# Mutating a nanobody against a hydrogenase subunit D domain

The surface covered by this nanobody combined two helices, a strand, neighbouring loops and the N-terminus of its target, an F420-non-reducing hydrogenase iron-sulfur subunit D domain-containing protein. All structures and binding outcomes here were predicted, not measured.

Target sequence: MYEPKIIGYLCTYCSYPGADLAGTSRIKYPPNVNIIRVLCSGRVSPELILRTFREGADGVLVGGCHFGDCHFINGNHRTAKRIPILKKILEYAGIEPQRLRLEWISASEGERFAEVVKEFTETIQGLPPIREVLR

Starting nanobody: EVQLVESGGGLVQAGGSLRLSCAASGRTSSIETMGWFRQAPGKERTFVARIIWSSGSTYYADSVKGRFTISRDNAKNTVYLQMNSLKPEDTAIYYCAAIAKLNPYSHKPYWGQGTQVTVSS

Predicted structure:
Amino acid sequence: MYEPKIIGYLCTYCSYPGADLAGTSRIKYPPNVNIIRVLCSGRVSPELILRTFREGADGVLVGGCHFGDCHFINGNHRTAKRIPILKKILEYAGIEPQRLRLEWISASEGERFAEVVKEFTETIQGLPPIREVLR
Amino acid sequence: EVQLVESGGGLVQAGGSLRLSCAASGRTSSIETMGWFRQAPGKERTFVARIIWSSGSTYYADSVKGRFTISRDNAKNTVYLQMNSLKPEDTAIYYCAAIAKLNPYSHKPYWGQGTQVTVSS
């Protein structure tokens, strides 16, 4: 199977520390994942996600805080409403919606982060490389 | 859960044709994309073709364009791969794949067991 390029937009308060915990606990997250820290998952715009795919990402993972834990009050609720709509926009734009995943990951969930990345990698491997889709 | 069963593989001479079928059962309403991959002896599994279930939009690897056609039968929850002008290089195990919705935010892949296609010169 080809190795997907995954970009992870992770909330600085929850999911980013969880991914960092996986690294310091010697739970390797795959080298095919590049993590970008964001202040809140609610700040990850549709335009940013679309650009990320057009620049060659095979998958985009958005990591946010569990409901009730969001530092910016409504950021995770906003993200929860946007992702299904964005998946439909991706389909219209010729990008398989399965390439976008949202997860709620706390700072203490390093093992869960690694499992999510593995599962997402396997999902993307059931699709063609993005560069073949977006020529 | 989704189960996929391939059929239609076999031995064929170069220049010949075969039609593969992949029947989906279980939670088939959750399927959003189906497709075919193949694995030649000693090689990695590679993409062949996929169809987006809702739109019927198709996509093909360069190596099979113009020779292979992916199609679907919604009533039977079945996807087909019509393989024409077969070459010895097409010899592989052909795997059916489905990507199914798990929740509004995530998906899960399902794979069939594979069907052997052998193209003799």

Numbering runs sequentially along each chain, without an antibody scheme. At the start, CDR3 lay across target P84, L102 and T123, CDR1 reached Q98, CDR2 met E96 and P128, and the framework covered M1 and G126. Each candidate was compared with the parent, the best design up to then. Mutations always refer to the nanobody.

## T33I/W53I

Predicted binding improved greatly after T33I/W53I. In CDR1, T33 had only grazed target Q98 and L127, whereas isoleucine packed against both and E96, although nanobody I99 lost its L127 contact. Position 53 in CDR2 made no lasting contact either way. Fuller nonpolar packing at 33 was a plausible cause, but was not isolated. This became the parent.

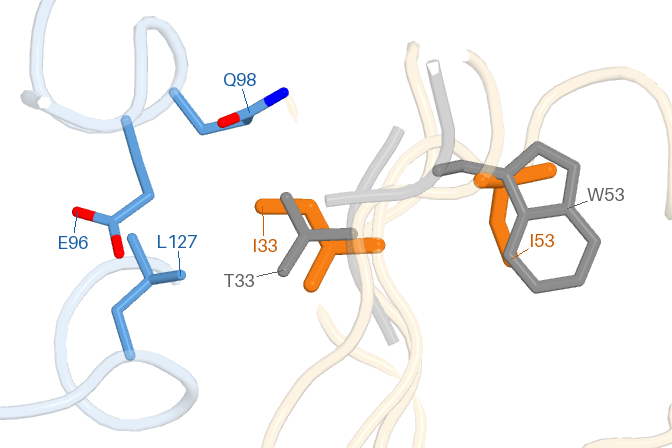
T33I/W53I with target E96, Q98 and L127, showing old side chains in gray, new ones in orange and target residues in blue. The close-ups each come from a single predicted structure, whose polar contacts are dashed; some don't hold up in repeat predictions, and the text doesn't count them.

## I33S/R50H

The prediction for I33S/R50H was much weaker binding. No reliable pose emerged, and the pair was dropped. Serine probably could not replace the packing of I33, while histidine, short and mostly neutral, would struggle to keep the salt bridge from CDR2's R50 to target E96.

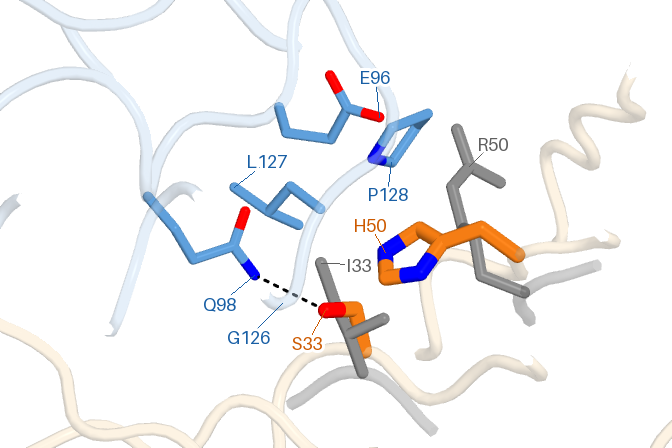
I33S/R50H with target E96, Q98, L127 and P128.

## S106D/H107S

Placed in the parent, S106D/H107S shifted predicted binding favorably. In CDR3, D106 kept serine's packing on target R101 and added a salt bridge to it, though near the like charge of E103. The smaller S107 preserved histidine's Q98 contact and backbone hydrogen bond to T123. Either mutation could have helped, and both were carried forward.

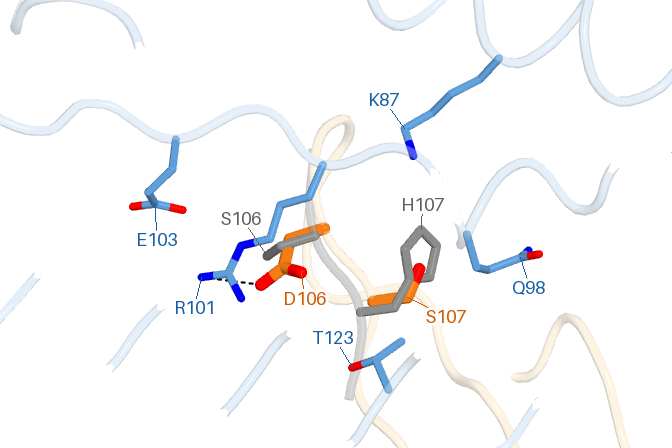
S106D/H107S with target Q98, R101, E103 and T123.

## D106G/K108L

Relative to the parent, D106G/K108L gave an equivalent predicted binder and was not kept. Glycine gave up both the target R101 salt bridge and the unfavorable E103 neighbour. Leucine packed on target E119, where lysine had merely brushed T123. Nanobody I99 regained target L127, but Y105 lost its hydrogen bond to A80. The salt bridge appeared dispensable, or its loss was offset.

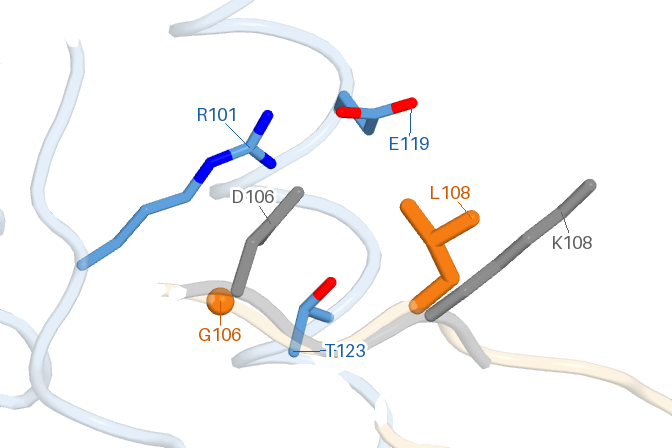
D106G/K108L with target R101, E119 and T123.

## E32Y/S107T

The E32Y/S107T variant was predicted to bind far worse. It had no dependable pose and was discarded. Both original residues met target Q98, CDR1's E32 through a hydrogen bond. Tyrosine may have disrupted that bond, or threonine's extra methyl may have crowded the site.

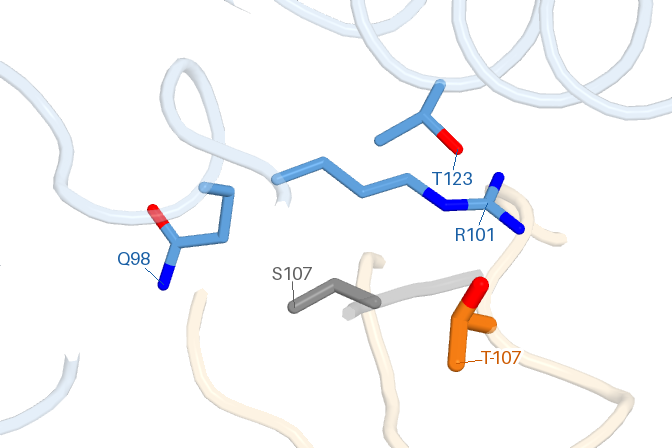
S107T laid onto the parent's pose, with target Q98, R101 and T123.

## E32Y/P109Q

Predicted binding fell sharply after E32Y/P109Q, which was dropped without a credible pose. Besides replacing E32 at target Q98, it put flexible, polar glutamine where CDR3's proline had packed on the helix at E122 and T123. A second loss involving E32Y cast suspicion on tyrosine without isolating it.

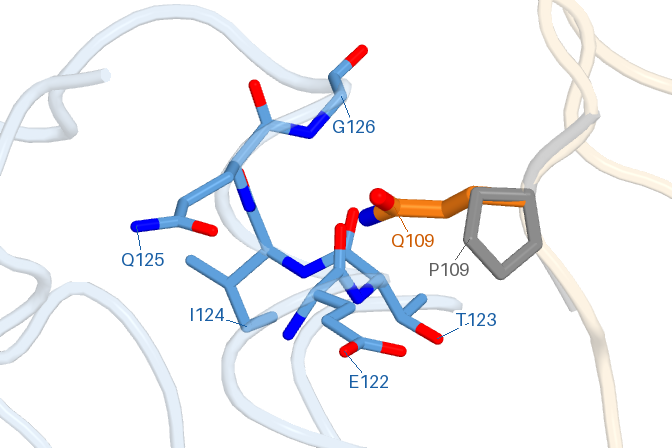
P109Q laid onto the parent's pose, with target E122, T123 and G126.

## I33E/Y105N

For I33E/Y105N, the computed verdict was much weaker binding, with no settled pose, so the parent stood. Glutamate would bring negative charge beside target E96. CDR3's Y105 had packed on target A80, I83, P84 and L102 and hydrogen bonded to the A80 backbone, a span asparagine probably could not cover.

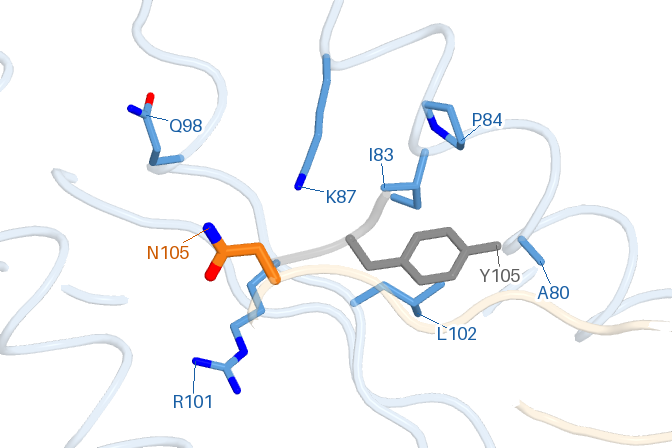
Y105N with target A80, I83, P84 and L102.

## I33L/S107P

Introducing I33L/S107P shifted predicted binding strongly for the worse. No convincing pose remained, and neither mutation was kept. Leucine reshaped the side chain facing target E96 and Q98 while staying hydrophobic. Proline constrains the backbone and lacks an amide hydrogen, so it may have disturbed the bond from 107 to target T123.

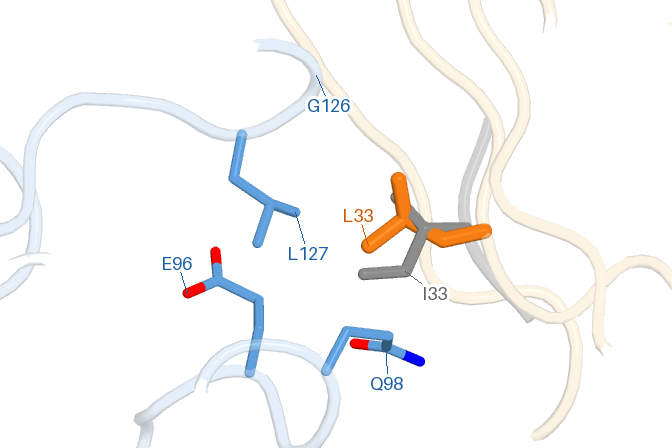
I33L with target E96, Q98 and L127.

## D106L/P109Y

Compared with the parent, D106L/P109Y made a far poorer predicted binder and was rejected. Leucine removed the charge pairing with target R101, and tyrosine put a large ring where proline had met E122 and T123. Since D106G had been tolerated, bulk seemed likelier than lost charge, though no pose was reliable enough to check.

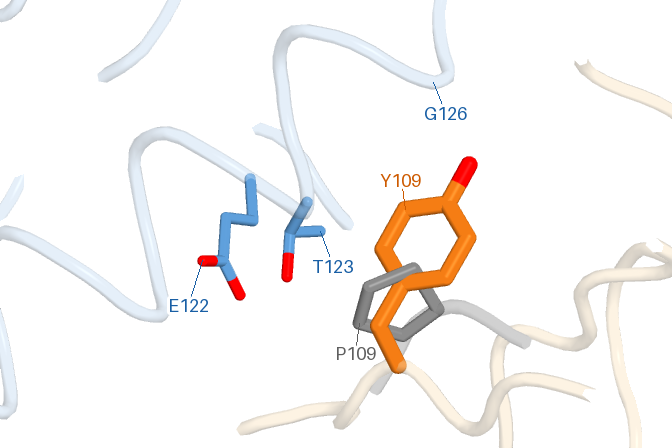
P109Y with target E122, T123 and G126.

## D106S/P109V

The D106S/P109V interface was predicted to bind better. The restored serine packed on target R101 without the salt bridge or the like-charge approach to E103. Valine kept proline's contacts with target E122 and T123, and nanobody I99 regained L127. A compact hydrophobe may have suited that helix, but the two contributions were not separated. This became the parent.

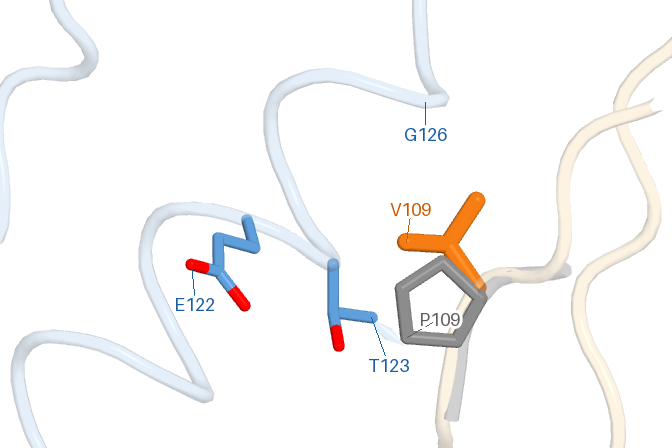
P109V with target E122, T123 and G126.

## I52V/S57N

Predicted binding was essentially unchanged after I52V/S57N. Neither CDR2 position touched the target consistently before or after, which probably explained the indifference. The parent stayed.

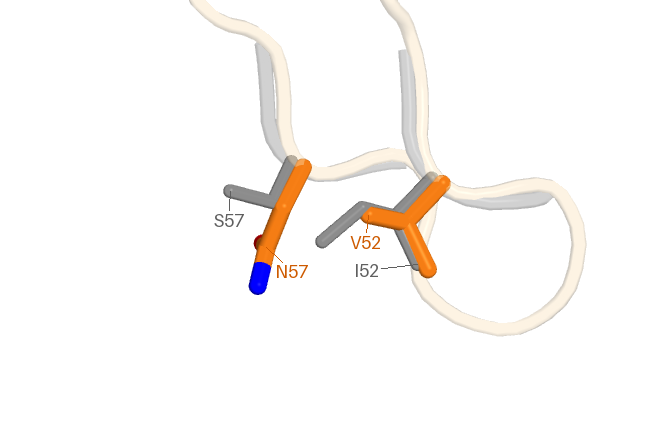
I52V/S57N, with no target residue near enough to draw.

## S106P/K108L

The call on S106P/K108L was weaker predicted binding, and it was not adopted. Proline still packed on target R101, leucine reached E119, and nanobody E32 added packing on Q98. However, nanobody I99 lost target G126, and Y105 lost both packing and hydrogen bonding to A80. K108L had been tolerated alongside glycine, suggesting that proline's rigidity unsettled the loop.

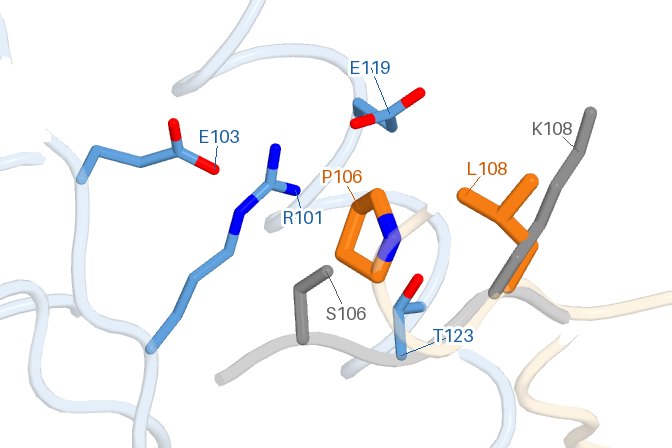
S106P/K108L with target R101, E103, E119 and T123.

## I33H/S107Y

In the parent, I33H/S107Y moved predicted binding steeply downward, leaving no trustworthy pose. Both mutations put rings beside target Q98, where isoleucine and serine had packed. Crowding was possible, although histidine had once fitted at 107, so size alone was an incomplete explanation. The pair was dropped.

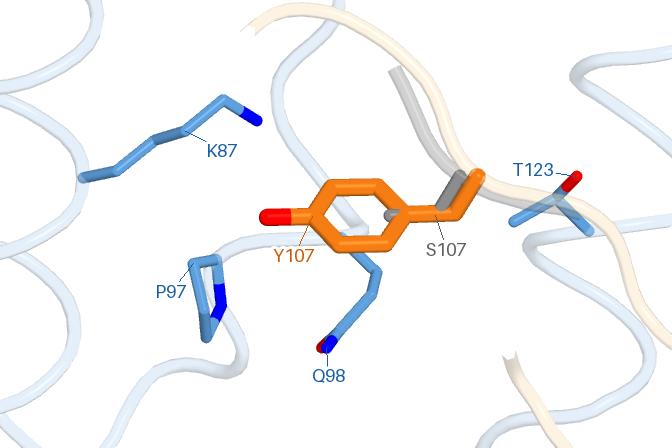
S107Y with target K87, P97, Q98 and T123.

## S29D/I52V

Against the parent, S29D/I52V was an equivalent predicted binder and was not retained. The added charge in CDR1 and the shorter side chain in CDR2 found no steady target partner, just as the original residues had not.

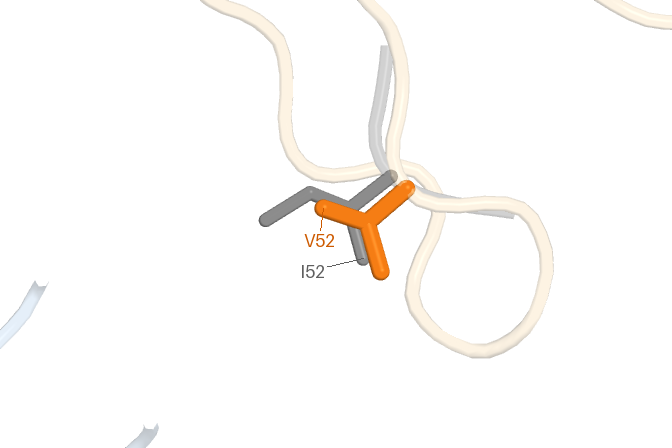
I52V, with no target residue within drawing range.

## S29D/S57N

The S29D/S57N variant was predicted to bind no differently. Both polar replacements stayed out of regular contact with the target, like the serines before them. The parent was kept.

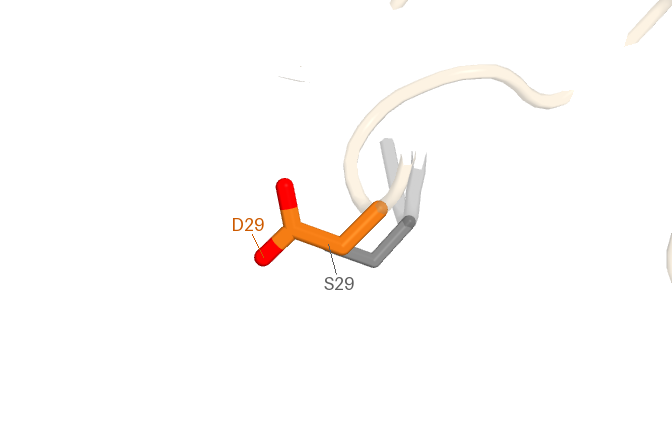
S29D, with no target residue close enough to show.

## I33L/P104I

Predicted binding held about level after I33L/P104I, so the parent remained. Leucine packed on target L127 instead of E96 and Q98, while nanobody I99 traded G126 for T123. At 104 in CDR3, isoleucine only skimmed target P84 and K87, as proline had. Leucine's tolerance here pointed to S107P as the likelier cause of the I33L/S107P loss.

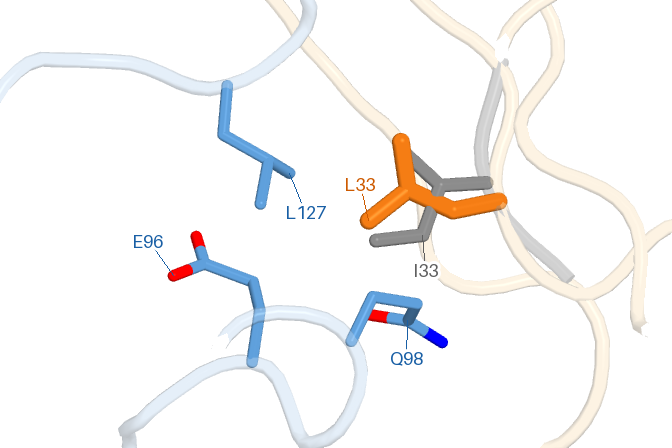
I33L with target E96, Q98 and L127.

## P104D/V109K

P104D/V109K drew a prediction of much weaker binding and was set aside. Aspartate still hardly touched target P84 and K87. Lysine packed on target E122 and G126, losing valine's T123 contact and forming no salt bridge. In the framework, F37 lost target M1 and W111 lost G126. The long lysine may have displaced that face, though P104D could also have contributed.

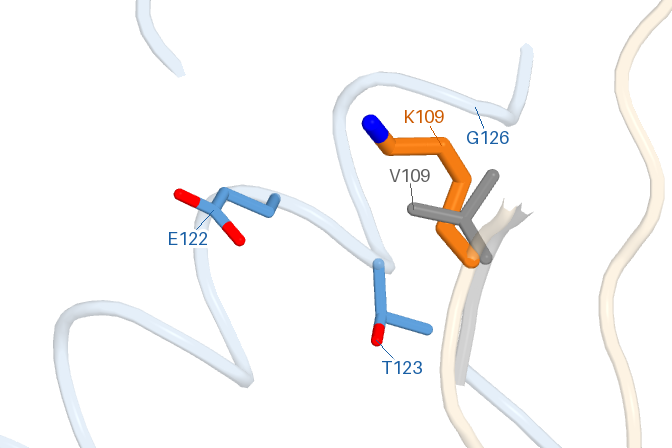
V109K with target E122, T123 and G126.

## Y105E/K108D

Adding Y105E/K108D shifted predicted binding heavily for the worse, with no reliable pose. Glutamate replaced the ring lying on target I83, P84 and L102 with a charge, probably a poor match for that nonpolar patch. Aspartate replaced a lysine that had made little contact, but near acidic target E119. Neither was kept.

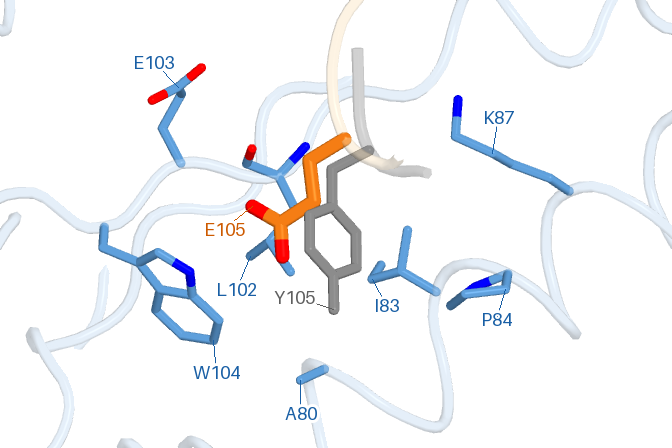
Y105E laid onto the parent's pose, with target A80, I83, P84 and L102.

## The resulting design

The best design came from the D106S/P109V candidate and differed from the start by T33I/W53I/H107S/P109V. It was predicted to bind far better than the starting nanobody, through a confidently modelled interface.

Final sequence: EVQLVESGGGLVQAGGSLRLSCAASGRTSSIEIMGWFRQAPGKERTFVARIIISSGSTYYADSVKGRFTISRDNAKNTVYLQMNSLKPEDTAIYYCAAIAKLNPYSSKVYWGQGTQVTVSS

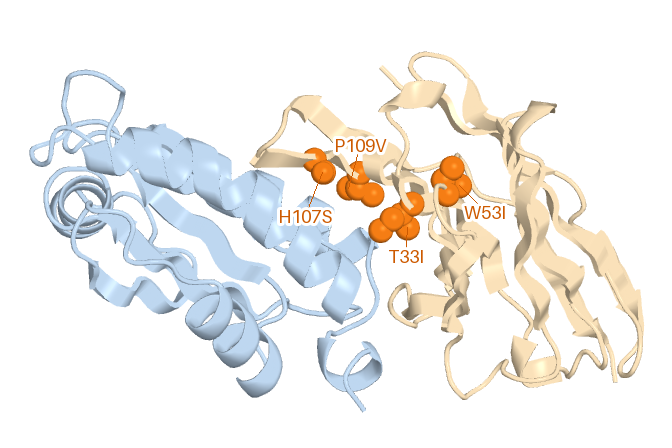
The final complex, with the target pale blue, the nanobody pale orange and side chains that differ from the start as orange spheres.

## What the predictions favored

Because mutations came in pairs, these preferences were inferred. The predictions favored an aliphatic residue at nanobody 33, isoleucine or leucine, facing target E96, Q98 and L127. They favored keeping E32 hydrogen bonded to target Q98 and R50 paired with E96.

In CDR3, they favored aromatic Y105 on target A80, I83, P84 and L102, a small residue at 106 beside R101, serine at 107 with its backbone bonded to T123, and compact, nonpolar valine at 109 against E122 and T123. A salt bridge to R101 was not required.

Nanobody F37, E44, R45, F47, Y59, I99 and W111 covered the target's N-terminus and the stretch around G126 to V133, and D62 paired with target R135, but none was varied. Changes at 29, 52 and 57 made little predicted difference.

The substitutions to avoid, seen only in candidates predicted to be worse, included tyrosine at 32, polar or charged residues at 33, histidine at 50, aspartate at 104 or 108, loss of the ring at 105, leucine or proline at 106, threonine, proline or tyrosine at 107, and long or bulky side chains at 109.